User: The target is a DUF952 domain-containing protein from Chitinophagaceae: MDSQVIYHLTTVEEWEDAQDKGSYEPPSFQREGFVHCCTQEQLESVQERHFKGQENLVKLVIDPSLLNQKLQYDRDEQLQQEFPHVYGPLNLSAVIEIVFLAPITSDKENIDNRRVD

The starting nanobody, numbered sequentially rather than by an antibody scheme, is: QLQLVESGGGLVQAGGSLRLSCTASGRTSTMGWFRQGPGKEREFVARIGWSGSKTYYADSVKGRFTISRDNAKNTLYLQMNSLKSEDTAVYYCAARDLLKVVPRGSYSSWGKGTRVTVSS

The predicted pose of the binder on its target:
Amino acid sequence: MDSQVIYHLTTVEEWEDAQDKGSYEPPSFQREGFVHCCTQEQLESVQERHFKGQENLVKLVIDPSLLNQKLQYDRDEQLQQEFPHVYGPLNLSAVIEIVFLAPITSDKENIDNRRVD
Amino acid sequence: QLQLVESGGGLVQAGGSLRLSCTASGRTSTMGWFRQGPGKEREFVARIGWSGSKTYYADSVKGRFTISRDNAKNTLYLQMNSLKSEDTAVYYCAARDLLKVVPRGSYSSWGKGTRVTVSS
Repeated sequence: MDSQVIYHLTTVEEWEDAQDKGSYEPPSFQREGFVHCCTQEQLESVQERHFKGQENLVKLVIDPSLLNQKLQYDRDEQLQQEFPHVYGPLNLSAVIEIVFLAPITSDKENIDNRRVD
Repeated sequence: QLQLVESGGGLVQAGGSLRLSCTASGRTSTMGWFRQGPGKEREFVARIGWSGSKTYYADSVKGRFTISRDNAKNTLYLQMNSLKSEDTAVYYCAARDLLKVVPRGSYSSWGKGTRVTVSS
């Protein structure tokens, strides 16, 4: 039994629209035909690469066993990682938790430098 | 559990103005105002999205009422101008909890209401 949750990052406004429509289709879905998701270990990198500085960000916690569409792990050759993709609109019933996220700054990697004090 | 508290209701003369407020106990997405007049069913008044840019009004109040929100204070407002006796009702605040999945067309929480009486 491998019921690890997966995650999707989106804006409050997009999530708001999804609830009005009864299902979630991010803007990229129309071009690509799937919803980009990530694992716990991939979250920080995804937020840094695609959502840096955003203050209106929420994390959708998704139970894969509740998805009504195909879940497929696809390899990103540049990152050398497999990412979960949901091939169809995301059913809202698969979202088991929603978390409001603090922004990530552009200087995250430089926080570790030596401090005067 | 999201809680909503309305305030600002009262007695006002026709042609007057009143401002209602609704404070939420947590983060909200869509918020709205509804009202129930004597002997009538609850009806939609106005709705506003999280950003404040998407607003919708019932035809009966359009041009007279303005919905707005202050997300820093978790507060929803209804500015009611040019009040008519037909606006007499209990006004209810409704909201979707930002952190909850809510059935389509529904709100996760409702306030207890604030009474507005418009005298002729």

Model: All structures and binding outcomes discussed here are computed, not measured.

User: What does Ser51→Asn/Val102→Ile do to the nanobody?

Model: It is predicted to be severely damaging. In the starting design, our baseline, Ser51 only grazes target Glu13, while Val102 makes a backbone hydrogen bond to target Gln19. Both replacements are larger and may crowd the interface, but the mutant has no reliable pose to show which is responsible.

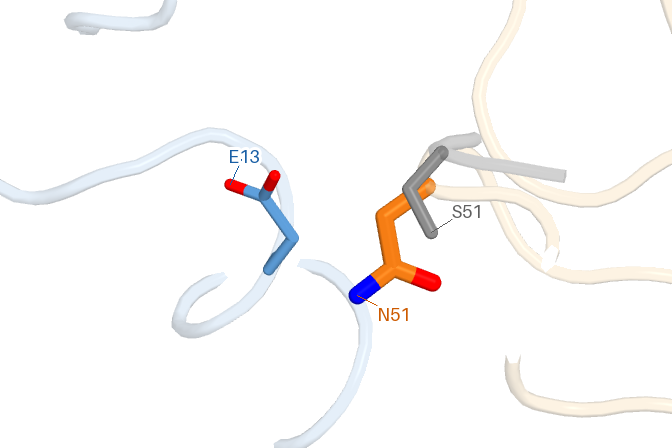
Ser51→Asn is shown beside target Glu13, with the old side chain gray, the new one orange and the target's residues blue. These views use one predicted model apiece and draw its polar contacts as dashes; the description keeps to bonds found in a majority of the models.

User: How about Ser29→Arg/Gly49→Glu?

Model: This mutant ranks far worse. Ser29 rests against target Glu16 and Gly49 lightly brushes it; after the change, the nanobody cannot be placed with confidence. Two long side chains may not fit here, and Glu49 could also repel that target glutamate.

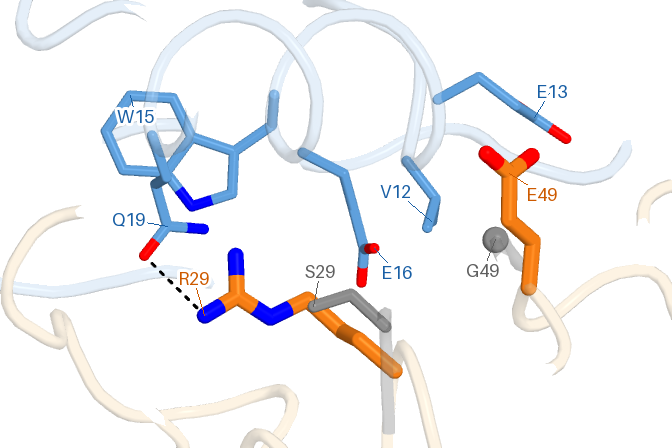
Ser29→Arg/Gly49→Glu appears with target Val12, Glu13, Trp15, Glu16 and Gln19.

User: And Trp50→Arg/Arg104→Leu?

Model: By the model, it is much less likely to bind. Trp50 lies against target Val12, Glu13 and Asn56, with a backbone hydrogen bond to Glu16. Arg104 contacts target Asp20 and Lys21 and hydrogen bonds to the latter's backbone. No dependable pose survives, and the loss of either the aromatic ring or the polar contact could be the cause.

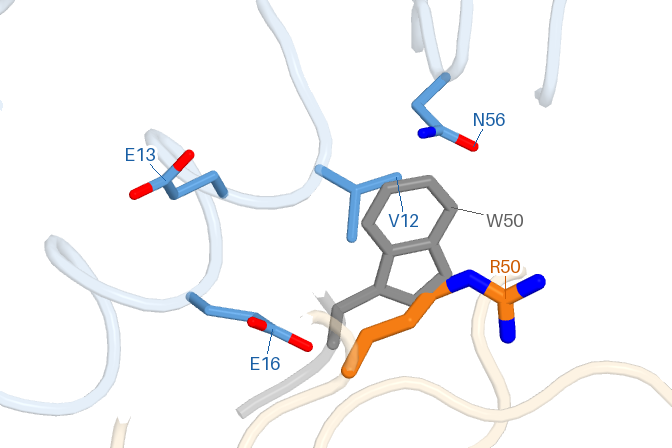
Trp50→Arg is drawn among target Val12, Glu13, Glu16 and Asn56.

User: What happens with Lys100→Arg/Ser108→Asp?

Model: It underperforms in silico. Lys100 only skims target Gln19 and Ile98, and Ser108 has no consistent partner, yet the mutant's placement becomes uncertain. These sparse contacts do not explain the result.

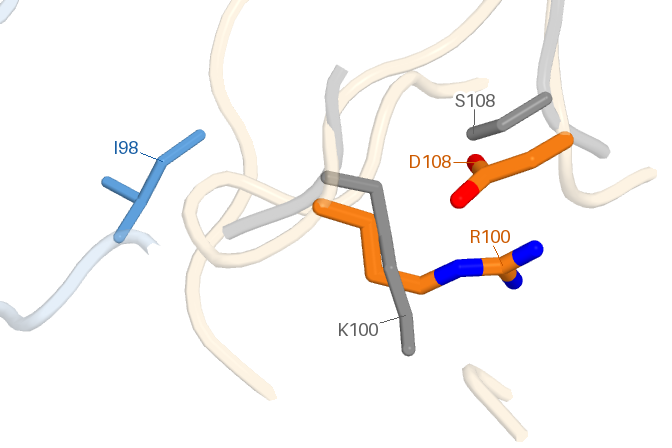
Lys100→Arg/Ser108→Asp is shown with target Ile98.

User: What about Leu98→Ile?

Model: That mutation is predicted to diminish binding sharply. The binder's Leu98 nestles against target Val12 and Phe100, whereas isoleucine yields no convincing complex. The two are equally large and both hydrophobic, so shape is a plausible cause: isoleucine branches closer to the backbone.

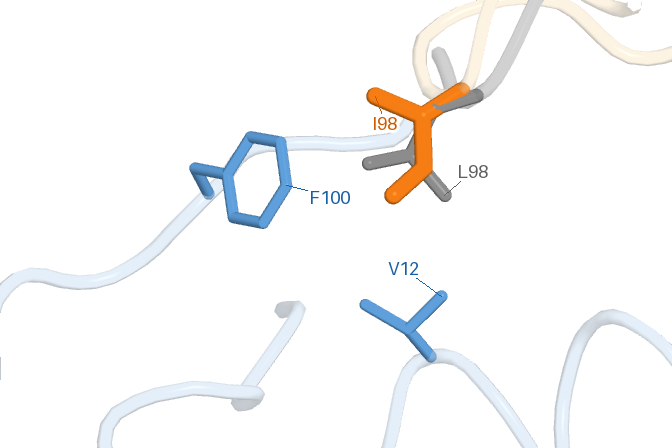
Leu98→Ile is seen next to target Val12 and Phe100.

User: How does Trp50→His/Lys54→Tyr fare?

Model: It ranks far worse than the baseline. Histidine offers less surface than Trp50 for covering target Val12, Glu13 and Asn56, and tyrosine cannot reproduce the salt bridge from Lys54 to target Asp17. Either loss may explain why no clear binding arrangement emerges.

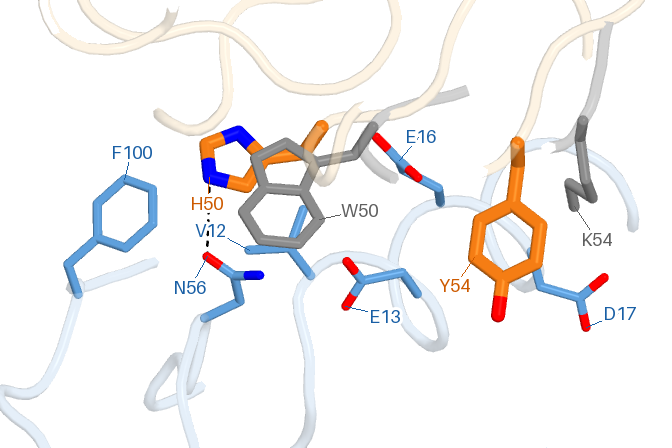
Trp50→His/Lys54→Tyr appears with target Val12, Glu13, Glu16, Asp17, Asn56 and Phe100.

User: What does Leu99→Val do?

Model: It is predicted to be damaging. Leu99 touches both Ile98 and Val99 on a target strand, but the shorter valine reaches only Ile98. Elsewhere, binder Val101 trades target Trp15 for Ile98, and binder Arg96 gains contact with target Gln19 as binder Val102 loses its hydrogen bond there. Shortening one side chain seems to resettle the surrounding loop.

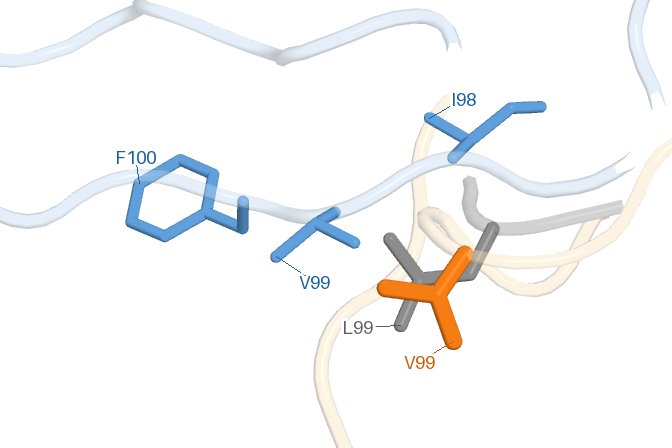
Leu99→Val is drawn alongside target Ile98, Val99 and Phe100.

User: And Arg96→Ser?

Model: This mutant underperforms badly in silico. Arg96 forms a salt bridge with Asp20 on the target's acidic helix. Serine is short and uncharged, and with it the pose is unresolved, which suggests that the bridge helps anchor the nanobody.

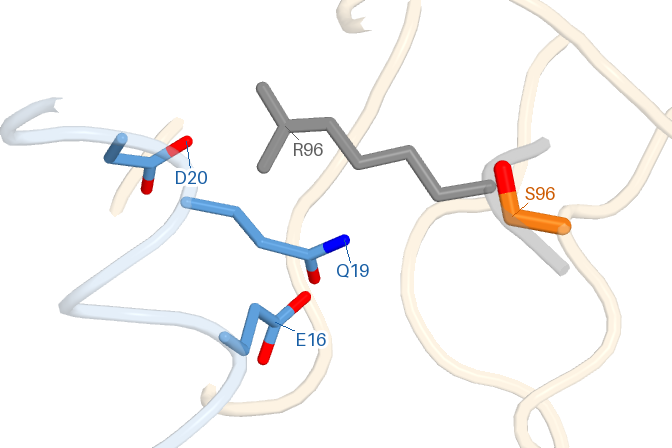
Arg96→Ser is shown near target Glu16, Gln19 and Asp20.

User: What about Leu98→Ile/Arg104→Thr?

Model: It ranks worse, so the starting design remains the baseline. Here the binder's Ile98 keeps leucine's contacts with target Val12 and Phe100. Thr104 meets target Gly22, giving up arginine's contacts with Asp20 and Lys21, while binder Arg96 and Val101 pick up target Gln19 and Ile98, respectively. The setback is smaller than for Leu98→Ile alone, so threonine appears to offset some of that damage.

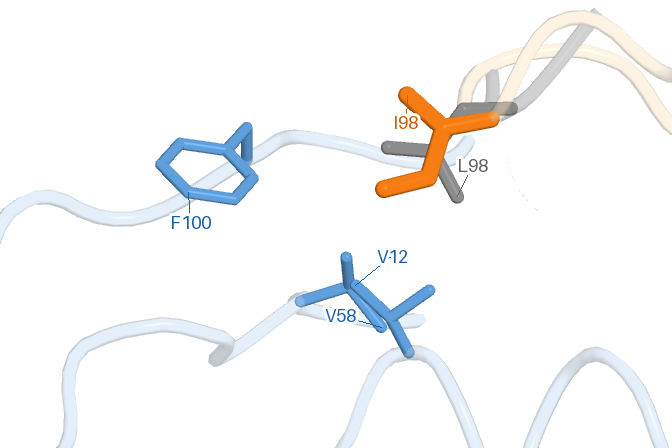
Leu98→Ile is pictured with target Val12, Val58 and Phe100.

User: How does Trp50→Tyr/Arg104→Asn compare?

Model: It outperforms the starting design in silico and becomes the baseline. Tyr50 keeps the packing against target Val12 and Asn56 and the backbone hydrogen bond to Glu16, though not the Glu13 contact. Asn104 only brushes target Gln19 through Gly22, where arginine was more closely engaged. Binder Ser51 now meets target Glu13, and binder Arg96 meets target Gln19. Tyrosine plausibly preserves the aromatic role of tryptophan, but neither mutation can be credited alone.

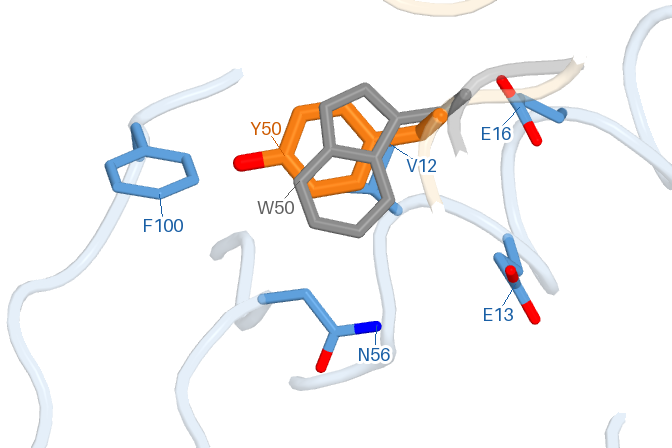
Trp50→Tyr appears among target Val12, Glu13, Glu16, Asn56 and Phe100.

User: What does Leu98→Glu do on that baseline?

Model: The nanobody becomes far less likely to bind, by the model. Leucine's contact with target Val12 and Phe100 gives way to an undefined pose. Pressing a carboxylate against this nonpolar patch would probably strip away its water without supplying a polar partner.

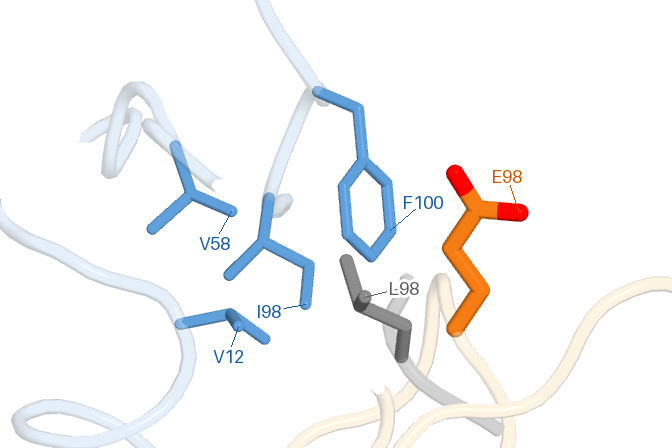
Leu98→Glu is shown with target Val12, Val58, Ile98 and Phe100.

User: And Ser51→Asn/Asn104→Phe?

Model: The pair is predicted to be highly damaging. Ser51 sits against target Glu13 and Asn104 lightly touches target Gln19 through Gly22, but the mutant has no trustworthy placement. Both mutants containing Asn51 fare poorly, which casts suspicion on it, although phenylalanine could also be a poor match for this polar stretch.

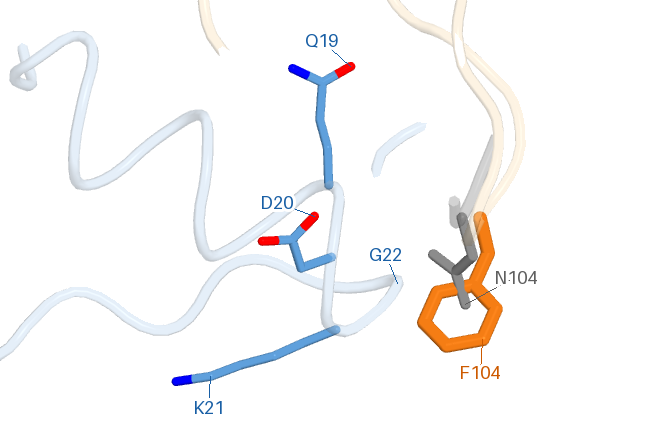
Asn104→Phe is drawn beside target Gln19, Asp20, Lys21 and Gly22.

User: What happens with Arg27→Phe/Lys54→Arg?

Model: It ranks worse. Arg27 leans on target Phe100, whereas Phe27 finds no lasting contact despite being aromatic. Arg54 retains lysine's salt bridge to target Asp17. That points toward position 27 as the cause, without isolating it.

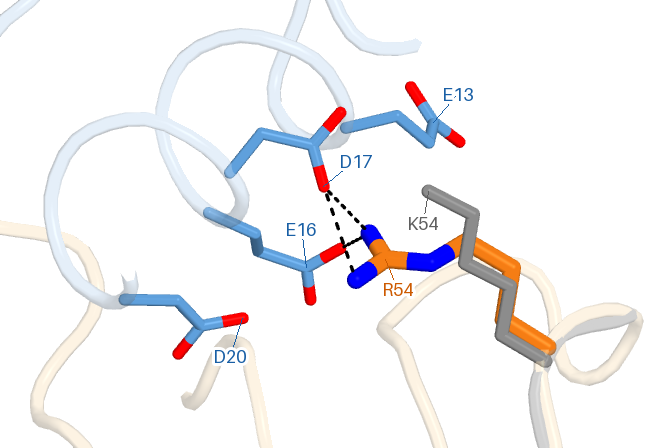
Lys54→Arg is seen with target Glu13, Glu16, Asp17 and Asp20.

User: How about Arg27→Glu/Ser51→Lys?

Model: It is predicted to diminish binding greatly. Glu27 loses arginine's contact with target Phe100 and lies near target Asp117, where the like charges probably repel. Lys51 leaves target Glu13 and scarcely reaches Asn56. The nanobody shifts, gaining a salt bridge from its Arg47 to target Asp20 and a contact from its Val101 to target Glu97. These apparently cannot make up for binder Leu98, Val101 and Val102 losing target Phe100, Trp15 and Gln19, respectively.

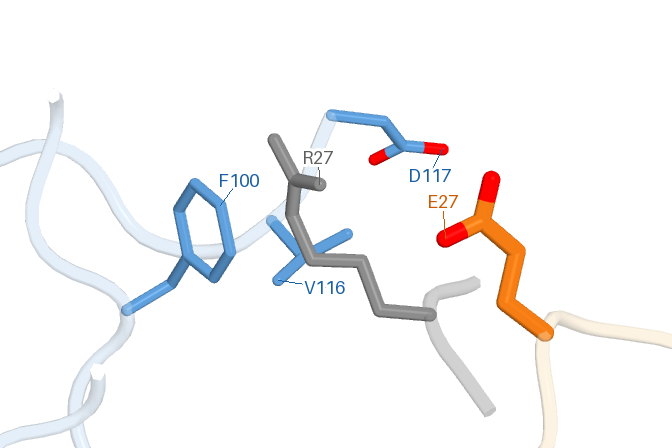
Arg27→Glu appears with target Phe100, Val116 and Asp117.

User: What does Lys54→His do?

Model: In silico, it underperforms the baseline. The salt bridge to target Asp17 is replaced by a hydrogen bond to target Glu13. Histidine is shorter and mostly neutral, so this acidic surface seems to prefer a positive charge with more reach.

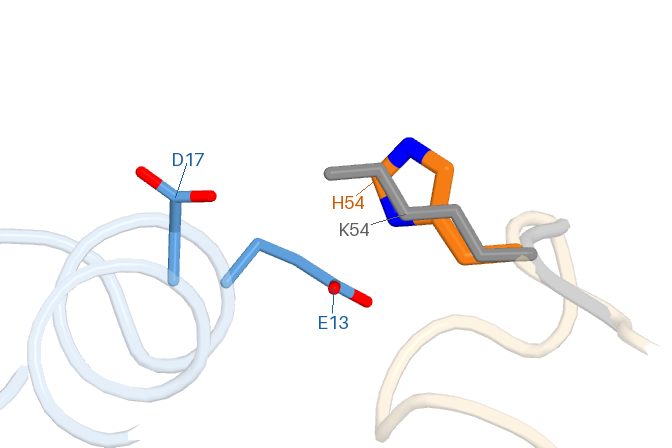
Lys54→His is shown near target Glu13 and Asp17.

User: And Leu99→Tyr?

Model: This mutation is predicted to boost binding, and it joins Tyr50 and Asn104 in the baseline. Leu99 contacts target Ile98 in the preceding design, while Tyr99 lies against target Phe100 instead. A larger side chain offering contact between aromatic rings may suit this strand, consistent with the smaller valine faring worse.

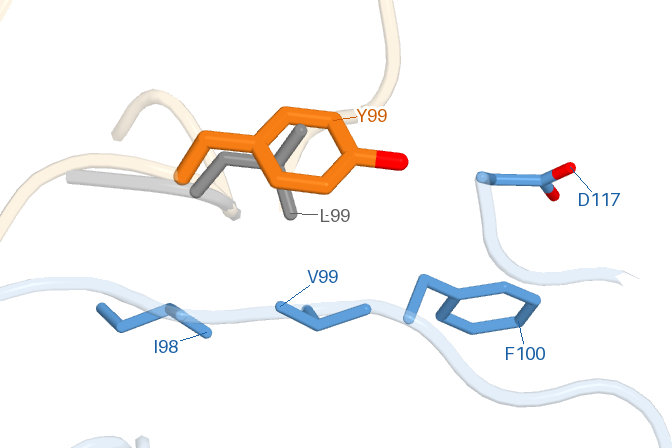
Leu99→Tyr is drawn with target Ile98, Val99, Phe100 and Asp117.

User: What about Ser29→Thr/Asn104→Lys?

Model: The pair is predicted to be advantageous, and both mutations are kept. Thr29 rests on target Glu16, as serine does. In the Tyr99 baseline, binder Asn104 and Gly105 make backbone-to-backbone hydrogen bonds with target Gln19; these disappear, and Lys104 settles against target Asp20 and Lys21. Binder Tyr50 gains a hydrogen bond to target Asn56, while binder Ser51 loses target Glu13. Lysine's length and charge may suit the end of the helix, but the two mutations' contributions cannot be separated.

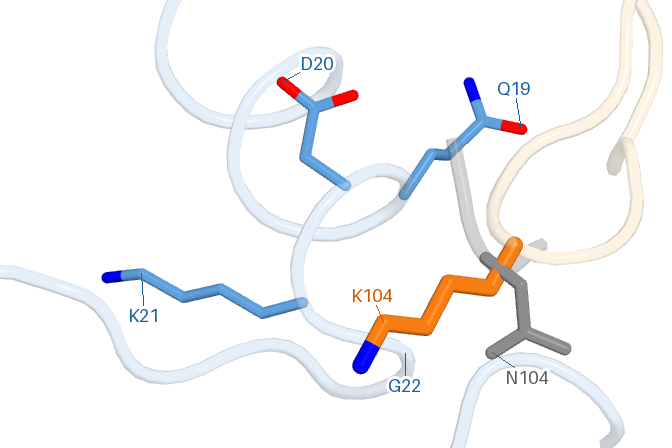
Asn104→Lys is pictured beside target Gln19, Asp20, Lys21 and Gly22.

User: Which design comes out best overall?

Model: The one carrying Ser29→Thr/Trp50→Tyr/Leu99→Tyr/Arg104→Lys. It ranks far better than the start and has a confidently predicted interface.

Its sequence is: QLQLVESGGGLVQAGGSLRLSCTASGRTTTMGWFRQGPGKEREFVARIGYSGSKTYYADSVKGRFTISRDNAKNTLYLQMNSLKSEDTAVYYCAARDLYKVVPKGSYSSWGKGTRVTVSS

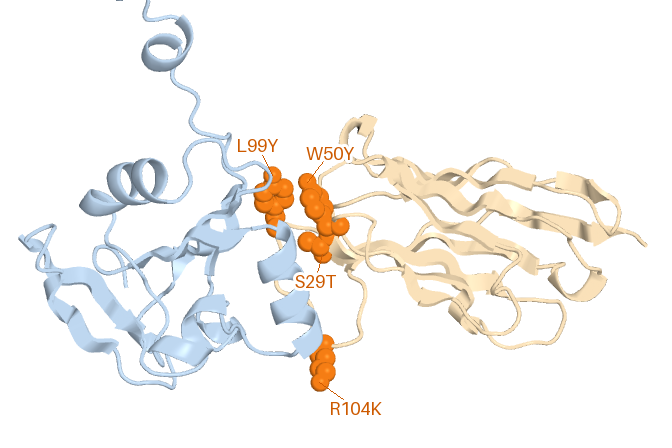
The whole final complex shows the target in pale blue and the binder in pale orange, with side chains that differ from the start as orange spheres.

User: What does this target want from a binder?

Model: Along the target's acidic helix, the predictions favor long, positive side chains: binder Lys54 pairs with target Asp17, and binder Arg96 with target Asp20. They also favor a large aromatic residue at binder position 50, where tyrosine covers target Val12, Glu13 and Asn56. The binder's small Thr29 and Thr30 engage target Glu16, its Val101 meets target Trp15 and Leu92, and its Val102 makes a backbone hydrogen bond to target Gln19.

Around target Val12 and Phe100, the favored binder residues are Leu98, an aromatic Tyr99 and probably Arg27. Position 104 appears more flexible, with asparagine and lysine each present in an improved design.

The predictions argue against removing the positive charge at binder position 54 or 96, putting a negative charge or a branch near the backbone at 98, or shortening 99. Larger residues at 49 and 51, arginine at 29 and an acid at 27 also look unfavorable, though that evidence comes only from paired mutations.